The target is the REV protein of Borreliella.

Target sequence: MTERLKDVDNAELKEKISKLQRLFQDKLAAKLAALKQAKQKIEGITDSDTSTAKSKIWAESKLVGATIKFSGSNSAGKGTEMSKEAVEQINKIIKCLEEGTN

Starting minibinder: SLEEQIEEFERAVRLLDRRFDALRRAAREGGNPDEGPAEEVDRLMRDVVRRFPRLVEAARRAAA

Predicted complex (target, then binder):
Amino acid sequence: MTERLKDVDNAELKEKISKLQRLFQDKLAAKLAALKQAKQKIEGITDSDTSTAKSKIWAESKLVGATIKFSGSNSAGKGTEMSKEAVEQINKIIKCLEEGTN
Amino acid sequence: SLEEQIEEFERAVRLLDRRFDALRRAAREGGNPDEGPAEEVDRLMRDVVRRFPRLVEAARRAAA
Repeated sequence: MTERLKDVDNAELKEKISKLQRLFQDKLAAKLAALKQAKQKIEGITDSDTSTAKSKIWAESKLVGATIKFSGSNSAGKGTEMSKEAVEQINKIIKCLEEGTN
Repeated sequence: SLEEQIEEFERAVRLLDRRFDALRRAAREGGNPDEGPAEEVDRLMRDVVRRFPRLVEAARRAAA
């Protein structure tokens, strides 16, 4: 009797975890897809966009809940340099999220 | 207790889901999302991603 009651409790725990795992993975996949789309848009920034590059990067990153920070107080860098720095940070976020789901 | 941890995690995932949907909805309505809400979603997501594998492992050990 006690063994069967423990078995039922364990099955209920496993089902709760499975439901949470599905919910979590669905939401994570949506966030990863959004991050990858933001990355693609940021990769399209060219040096002709230099004067608006930070504003564009910031807007795209906020849409997906990604925090991007630029190094260097002498940010006279060109749009492609700002784009590269932002993409590197987004890649780190994507890698962190993908490793945490394994 | 493990059951309390599972319930707390479920609440955290549902909170993250609500906050993320709100952030995306605000942006679609033409607003520029505030930095604070975006940072909150980032933090919540990283927190649940970090905690989930440990919770699953703890539940598996308890069921063994």

Every structure and binding outcome here is a computed prediction, and none has been measured in an experiment.

## Mutant 1

The binder's Glu10, in helix 1, rests against target Leu20, while its Ala62, in helix 2, grazes target Asn10. What do E10P and A62V do?

Predicted binding is essentially unchanged, so the starting design remains the parent. Pro10 still meets target Leu20, Val62 finds no lasting partner, and binder Ile6 loses target Ile17. Proline usually strains a helix, yet this pair shows no net cost.

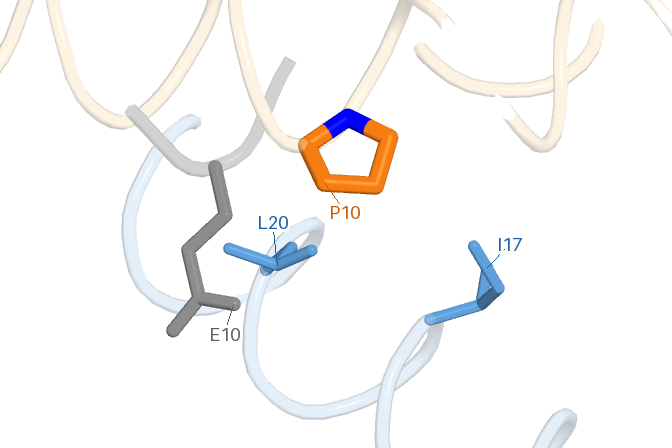
E10P, with the old side chain in gray, the new one in orange, and target Ile17 and Leu20 in blue. Here and below, any dashes link polar atoms that lie close in one sampled model; the text counts only contacts that most of the models share.

## Mutant 2

Phe20 in the binder's first helix touches target Lys31 and Val64, and Phe52 in its second touches target Leu20, Gln21 and Phe24. What if F20Y and F52Y add a hydroxyl to each ring?

The mutant is predicted to bind better and becomes the parent. Tyr20 keeps target Val64, and Tyr52 keeps target Gln21 and Phe24. No new contact explains the gain, though tyrosine may suit these partly polar surroundings.

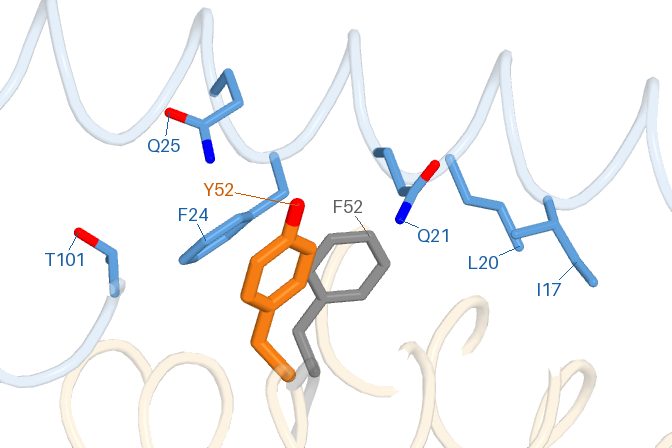
F52Y with target Leu20, Gln21, Phe24 and Gln25.

## Mutant 3

Binder Asp17 in helix 1 forms a salt bridge with target Lys27, and Asp42 in helix 2 has a hydrogen bond to target Thr67. How do D17E and D42A fare?

They are far inferior by the score and are dropped. The binder can no longer be placed reliably. A longer acid may misalign the bridge and alanine's side chain cannot hydrogen-bond, so either could be responsible.

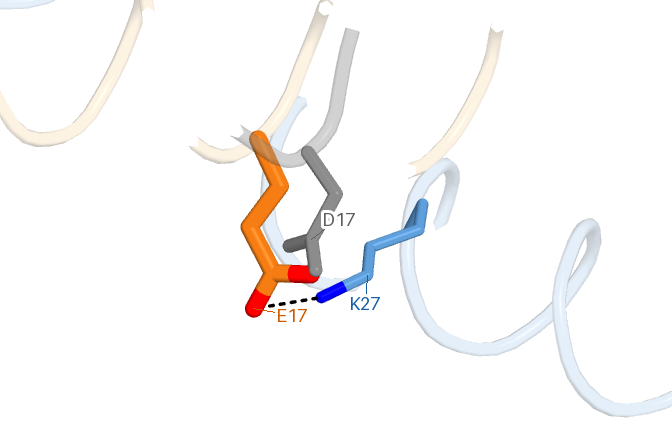
D17E beside target Lys27.

## Mutant 4

In helix 1, binder Phe9 covers target Leu20 and Phe24, and Glu10 touches target Leu20 while pairing with Lys16. The binder's loop residue Asn32 skims target Ala59. What comes of F9A, E10I and N32D?

Predicted binding weakens, and the parent stays. Ile10 meets target Lys19 and Leu20, and Asp32 makes a backbone hydrogen bond with target Lys62, but Ala9 reaches only Leu20. Losing the ring and the salt bridge plausibly outweighs the additions.

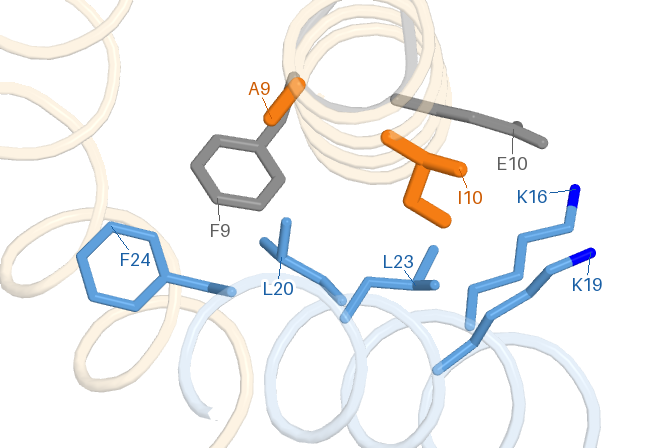
E10I and F9A with target Lys16, Lys19, Leu20 and Phe24.

## Mutant 5

Binder Asp17 pairs with target Lys27, and Ala27, late in helix 1, lies against target Leu63. What does the added bulk of D17W and A27M do?

This mutant is predicted to bind far worse and is discarded, with no dependable arrangement on the target. Both mutants that replace Asp17 end this way, which suggests that it matters, although neither changes it alone.

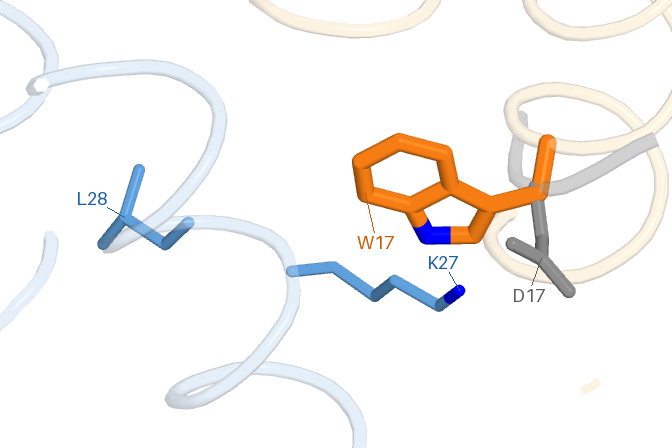
D17W near target Lys27 and Leu28.

## Mutant 6

Binder Glu10 engages target Lys16 and Leu20. In helix 2, Tyr52 meets target Gln21 and Phe24, and Pro53 brushes target Gly100. Where do E10G, Y52F and P53A lead?

The result is inferior by the score, so the parent stands. Gly10 hardly reaches target Leu20, while Phe52 and Ala53 keep the old partners. Glycine gives up a salt bridge and may loosen the helix, and the missing hydroxyl could also count.

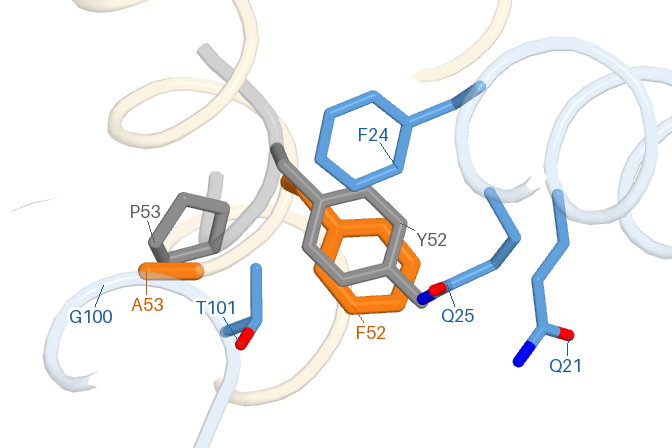
Y52F and P53A with target Gln21, Phe24 and Gly100.

## Mutant 7

Binder Tyr20 leans on target Val64, and Ala63, at the end of helix 2, just reaches target Lys14. What happens when Y20W and A63L enlarge both?

They are predicted to strengthen binding, and both are kept. Trp20 spreads over target Ala30, Lys31 and Ala34 and hydrogen-bonds to the backbone of target Leu63. The binder's own Leu63 settles against target Asn10, Leu13 and Lys14. Burying more surface at both ends of the interface is the likely benefit.

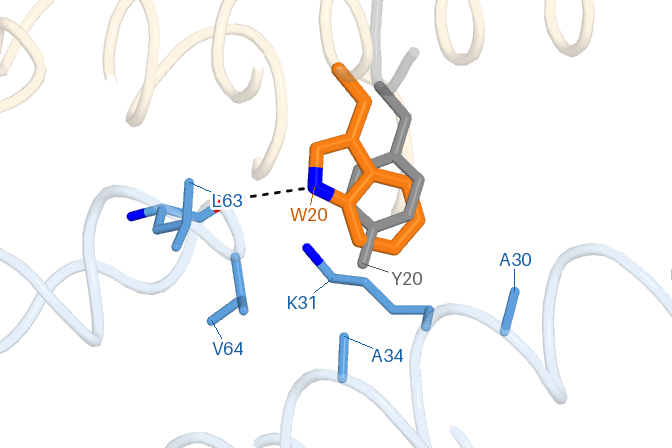
Y20W among target Ala30, Lys31, Ala34, Leu63 and Val64.

## Mutant 8

Binder Leu23 in helix 1 contacts target Leu63, and Glu35 in helix 2 grazes target Lys62. How do L23M and E35A compare with the parent?

The mutant is predicted to bind worse and is set aside. Met23 shifts to target Lys62 and Gly65, and Ala35 has no stable contact. Perhaps leucine fits better, or the acid offers a useful attraction to the lysine.

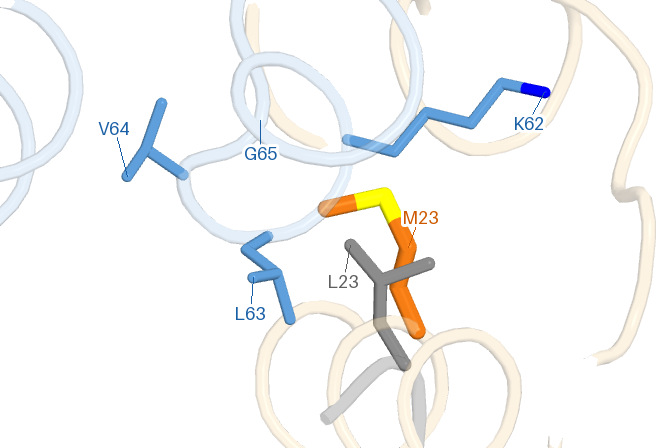
L23M with target Lys62, Leu63, Val64 and Gly65.

## Mutant 9

Along the binder's second helix, Glu35 lightly touches target Lys62, Val56 skims target Gln21, and Leu63 meets target Asn10, Leu13 and Lys14. What do the conservative mutations E35D, V56L and L63I change?

By the score it is a tie, and the parent is retained. Asp35 forms a salt bridge with target Lys62, Leu56 presses on target Gln21, and Ile63 exchanges target Asn10 for Ile17. Binder Ile6 loses Ile17, so gains and losses may cancel.

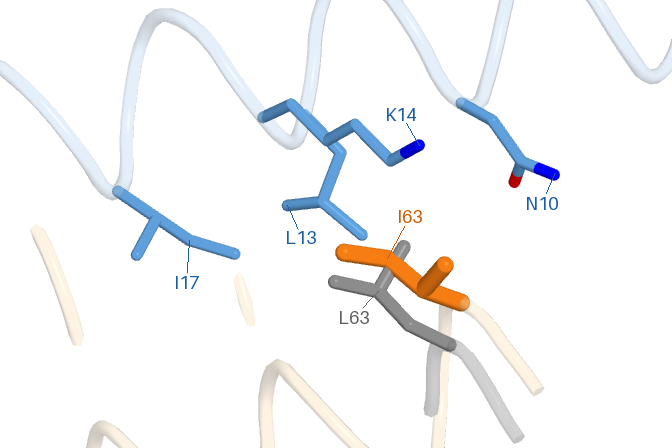
L63I with target Asn10, Leu13, Lys14 and Ile17.

## Mutant 10

Binder Phe9 sits on target Leu20 and Phe24. Trp20 spans target Ala30, Lys31 and Ala34 and bonds to the target backbone, and Ala38 in helix 2 meets target Lys62. What follows from F9Y, W20Y and A38P?

Predicted binding weakens sharply, and none is kept. The modelled placement is too uncertain to read contacts from. A buried hydroxyl, the loss of the indole ring and a proline within a helix are all possible causes.

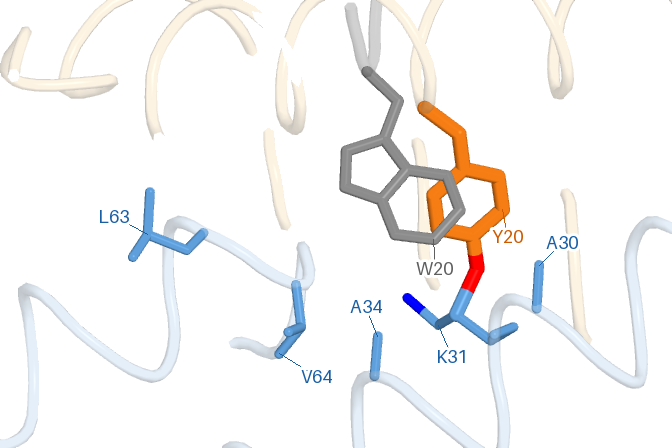
W20Y with target Ala30, Lys31, Ala34 and Leu63.

## Mutant 11

In the binder's first helix, Glu3 pairs with target Lys16, Leu16 has no regular target partner, and Leu23 touches target Leu63. What should we expect of E3D, L16D and L23Y?

The mutant is far inferior by the score and goes no further. Asp3 keeps its bridge and Asp16 adds one to target Lys27, while Tyr23 only grazes target Leu63. These contacts hardly explain so large a drop. Aspartate is a poor helix former, and the leucines may support the binder's own fold.

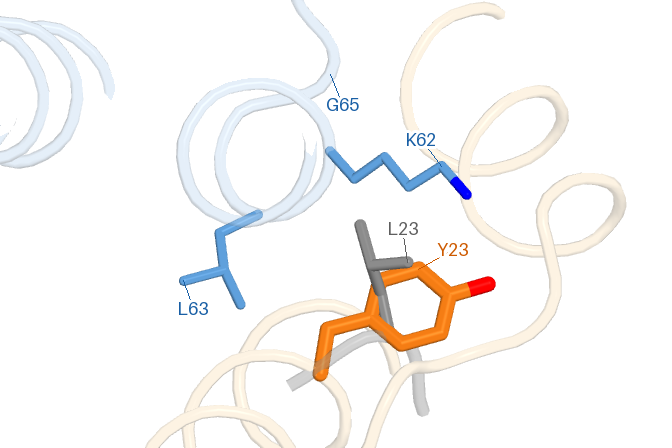
L23Y beside target Lys62, Leu63 and Gly65.

## Mutant 12

Binder Glu35 lies at the fringe of target Lys62, and Met45, midway along helix 2, rests on target Leu28 and Lys31. How does the complex respond to E35R and M45K?

Binding is predicted to be much worse, and the parent stays. No trustworthy binding position emerges. Positive charges near the target's lysines probably repel, and Lys45 would also bring a charge against nonpolar Leu28.

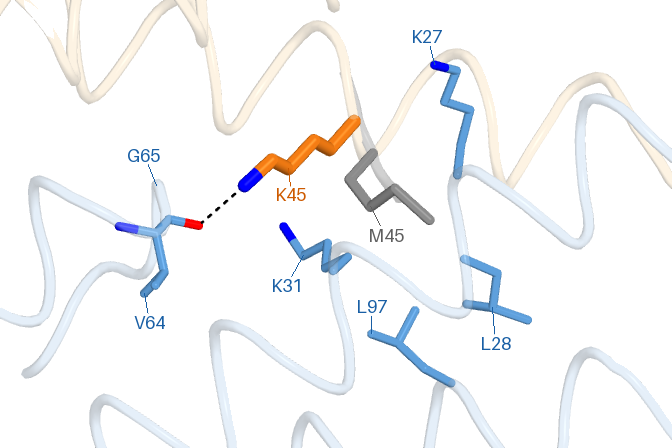
M45K among target Lys27, Leu28, Lys31 and Leu97.

## Mutant 13

In helix 1, binder Leu2 touches target Leu13, and Val13 touches target Leu23 and Lys27. Arg60 in helix 2 makes no persistent target contact. What is the effect of L2I, V13I and R60Y?

This mutant is superior by the score and takes over as parent. Ile2 keeps target Leu13, Ile13 meets target Leu23 and Phe24, and Tyr60 joins binder Leu63 on target Ile17. Fuller coverage of this nonpolar stretch probably helps, though no single mutation can be credited.

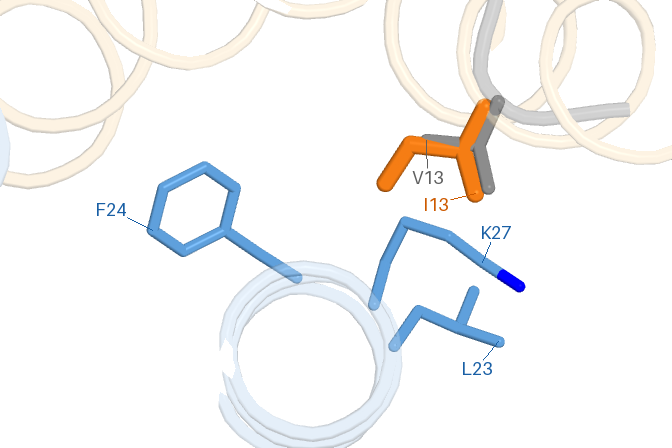
V13I with target Leu23, Phe24 and Lys27.

## Mutant 14

Pro33 in the binder's loop lies against target Lys62, and binder Tyr52 against target Gln21 and Phe24. What if P33Q and Y52N replace both rings with amides?

They are predicted to weaken binding greatly and are rejected. Gln33 makes a backbone hydrogen bond with target Lys62, but Asn52 holds nothing steadily. The binder shifts, and its Phe9 leaves target Phe24. Lost aromatic packing and a more flexible loop are both plausible reasons.

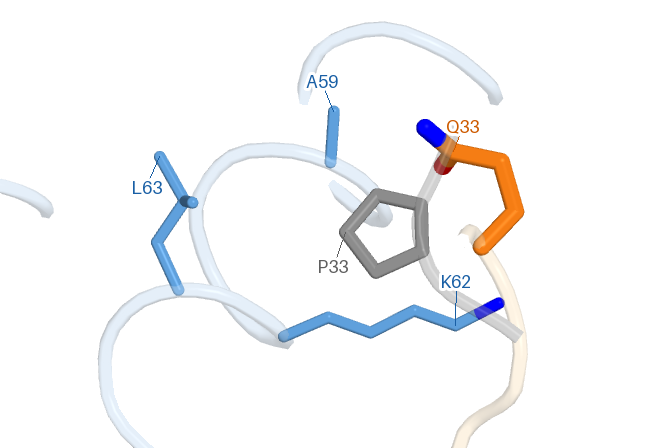
P33Q near target Ala59, Lys62 and Leu63.

## Mutant 15

Binder Arg24 in helix 1 contacts target Leu63. In helix 2, Ala38 contacts target Lys62, and Val56 just reaches target Leu20 and Gln21. How do R24K, A38V and V56M turn out?

Predicted binding strengthens, and all three pass into the parent. Lys24 keeps target Leu63, Val38 adds target Gly65, and Met56 lies properly against target Leu20 and Gln21. Binder Met45 also gains target Leu97. The larger nonpolar side chains may fill gaps along helix 2.

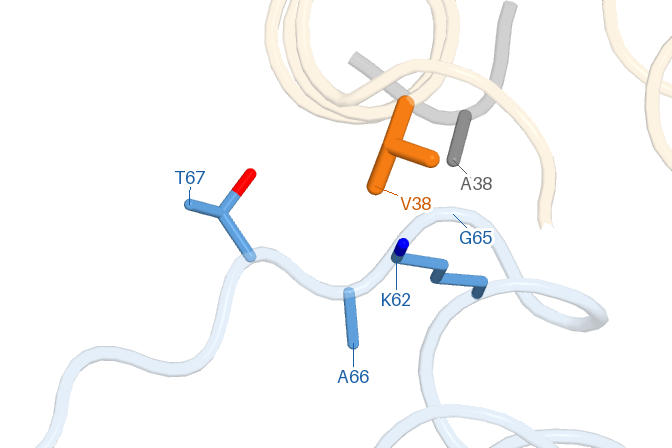
A38V with target Lys62, Gly65, Ala66 and Thr67.

## Mutant 16

Near the binder's termini, Ile2 touches target Leu13, and Leu63 touches target Asn10, Leu13, Lys14 and Ile17. What comes of I2L and L63M?

The mutant is predicted to bind about equally well and is not adopted. Leu2 keeps its partner, and Met63 retains target Leu13 and Lys14. These positions seem tolerant of similarly sized nonpolar residues.

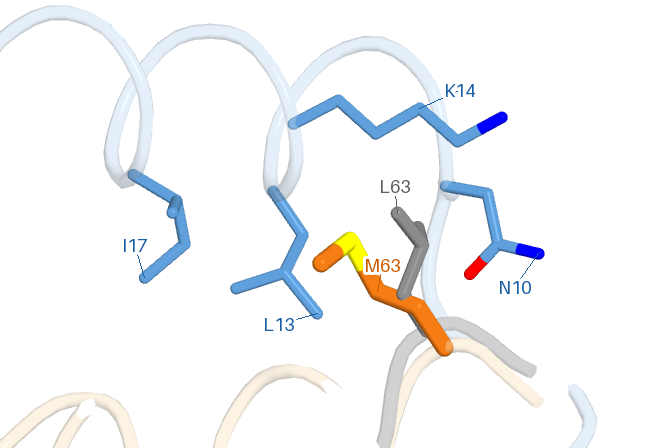
L63M with target Asn10, Leu13, Lys14 and Ile17.

## Mutant 17

Binder Trp20 now covers target Lys27, Ala30, Lys31, Ala34 and Val64, Val38 meets target Lys62 and Gly65, and Leu63 spans target Asn10 to Ile17. What do W20Y, V38P and L63A do together?

They are far inferior by the score, leaving the parent in place. Tyr20 touches target Lys31 and Val64, and hydrogen-bonds to Lys31 instead of the target's Leu63 backbone. Pro38 loses target Gly65, and Ala63 loses target Asn10 and Ile17. Thinner packing across these sites likely explains the fall.

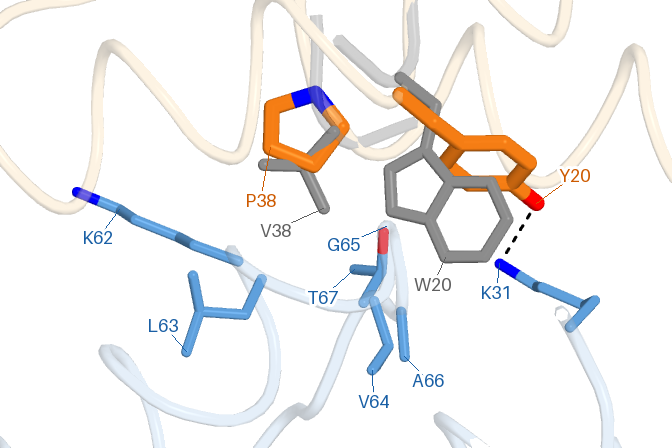
W20Y and V38P with target Lys31, Lys62, Val64 and Gly65.

## Mutant 18

Binder Leu23 now only brushes target Lys62 and Gly65, while Val49 in helix 2 sits among target Phe24, Leu97 and Gly100. How do the polar mutations L23E and V49Q fare?

The mutant is predicted to bind worse and is dropped. Glu23 gains a salt bridge to target Lys62, and Gln49 keeps its neighbors and hydrogen-bonds to the backbone of target Leu97. The new bonds may not repay the cost of stripping water from polar groups.

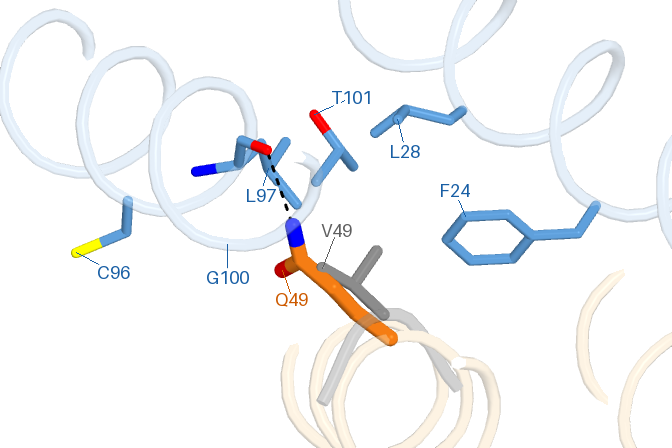
V49Q among target Phe24, Leu28, Leu97 and Gly100.

## Mutant 19

Binder Trp20 covers the patch around target Lys31 and bonds to the target backbone, while binder Met45 touches target Leu28, Lys31 and Leu97. What if W20M and M45W swap them?

The swap is predicted to weaken binding and is not kept. Met20 reaches only target Val64 and Gly65, without the hydrogen bond, and Trp45 trades target Leu97 for Lys27. A large ring at position 45 apparently cannot stand in for one at position 20.

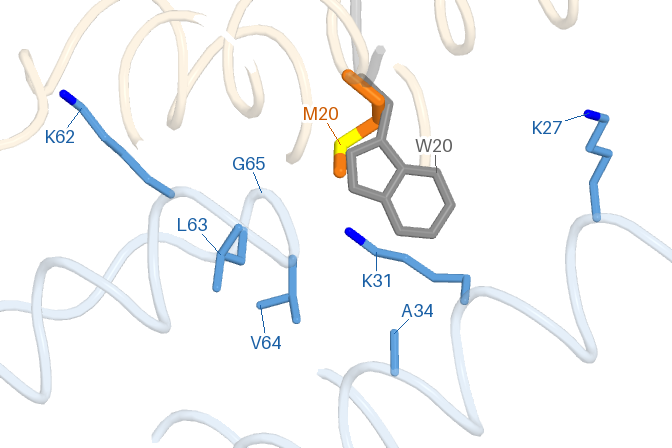
W20M with target Lys31, Ala34, Val64 and Gly65.

## What the predictions favor

The best design is mutant 15, which is predicted to bind far better than the start, in a confidently modelled complex. It carries L2I, V13I, F20W, R24K, A38V, F52Y, V56M, R60Y and A63L.

Final sequence: SIEEQIEEFERAIRLLDRRWDALKRAAREGGNPDEGPVEEVDRLMRDVVRRYPRLMEAAYRALA

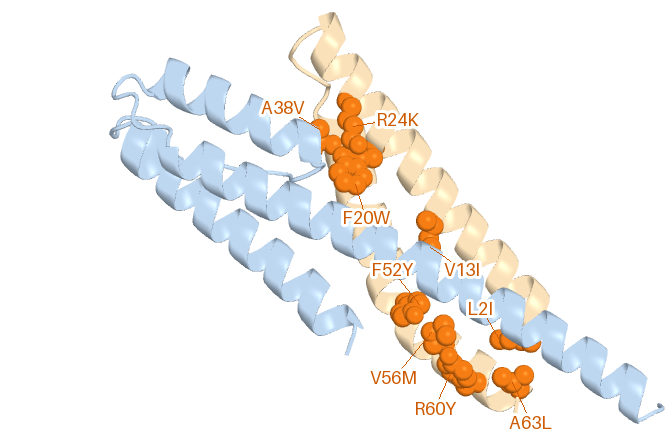
The final complex, with the target in pale blue, the binder in pale orange and side chains that differ from the start as orange spheres.

Because the mutations come in groups, preferences at single positions are inferences. The predictions favor broad nonpolar coverage of target Leu13, Ile17, Leu20, Leu23 and Phe24. The binder supplies it with aromatic rings at 9, 52 and 60, isoleucine at 13, methionine at 56, and leucine or a similar side chain at 2 and 63.

Toward the binder's loop, they favor tryptophan at 20, lying across target Lys31 and bonding to the target backbone. Nonpolar Val38, Met45 and Val49 support it from helix 2, and binder Asp17 answers the charge of target Lys27.

They disfavor shrinking the binder's rings at 9, 20 and 52, proline at 38, positive charge at 35 and 45, and polar replacements at 16, 23 and 49. Against this target, an extra salt bridge or hydrogen bond is not expected to make up for a well-fitted nonpolar side chain.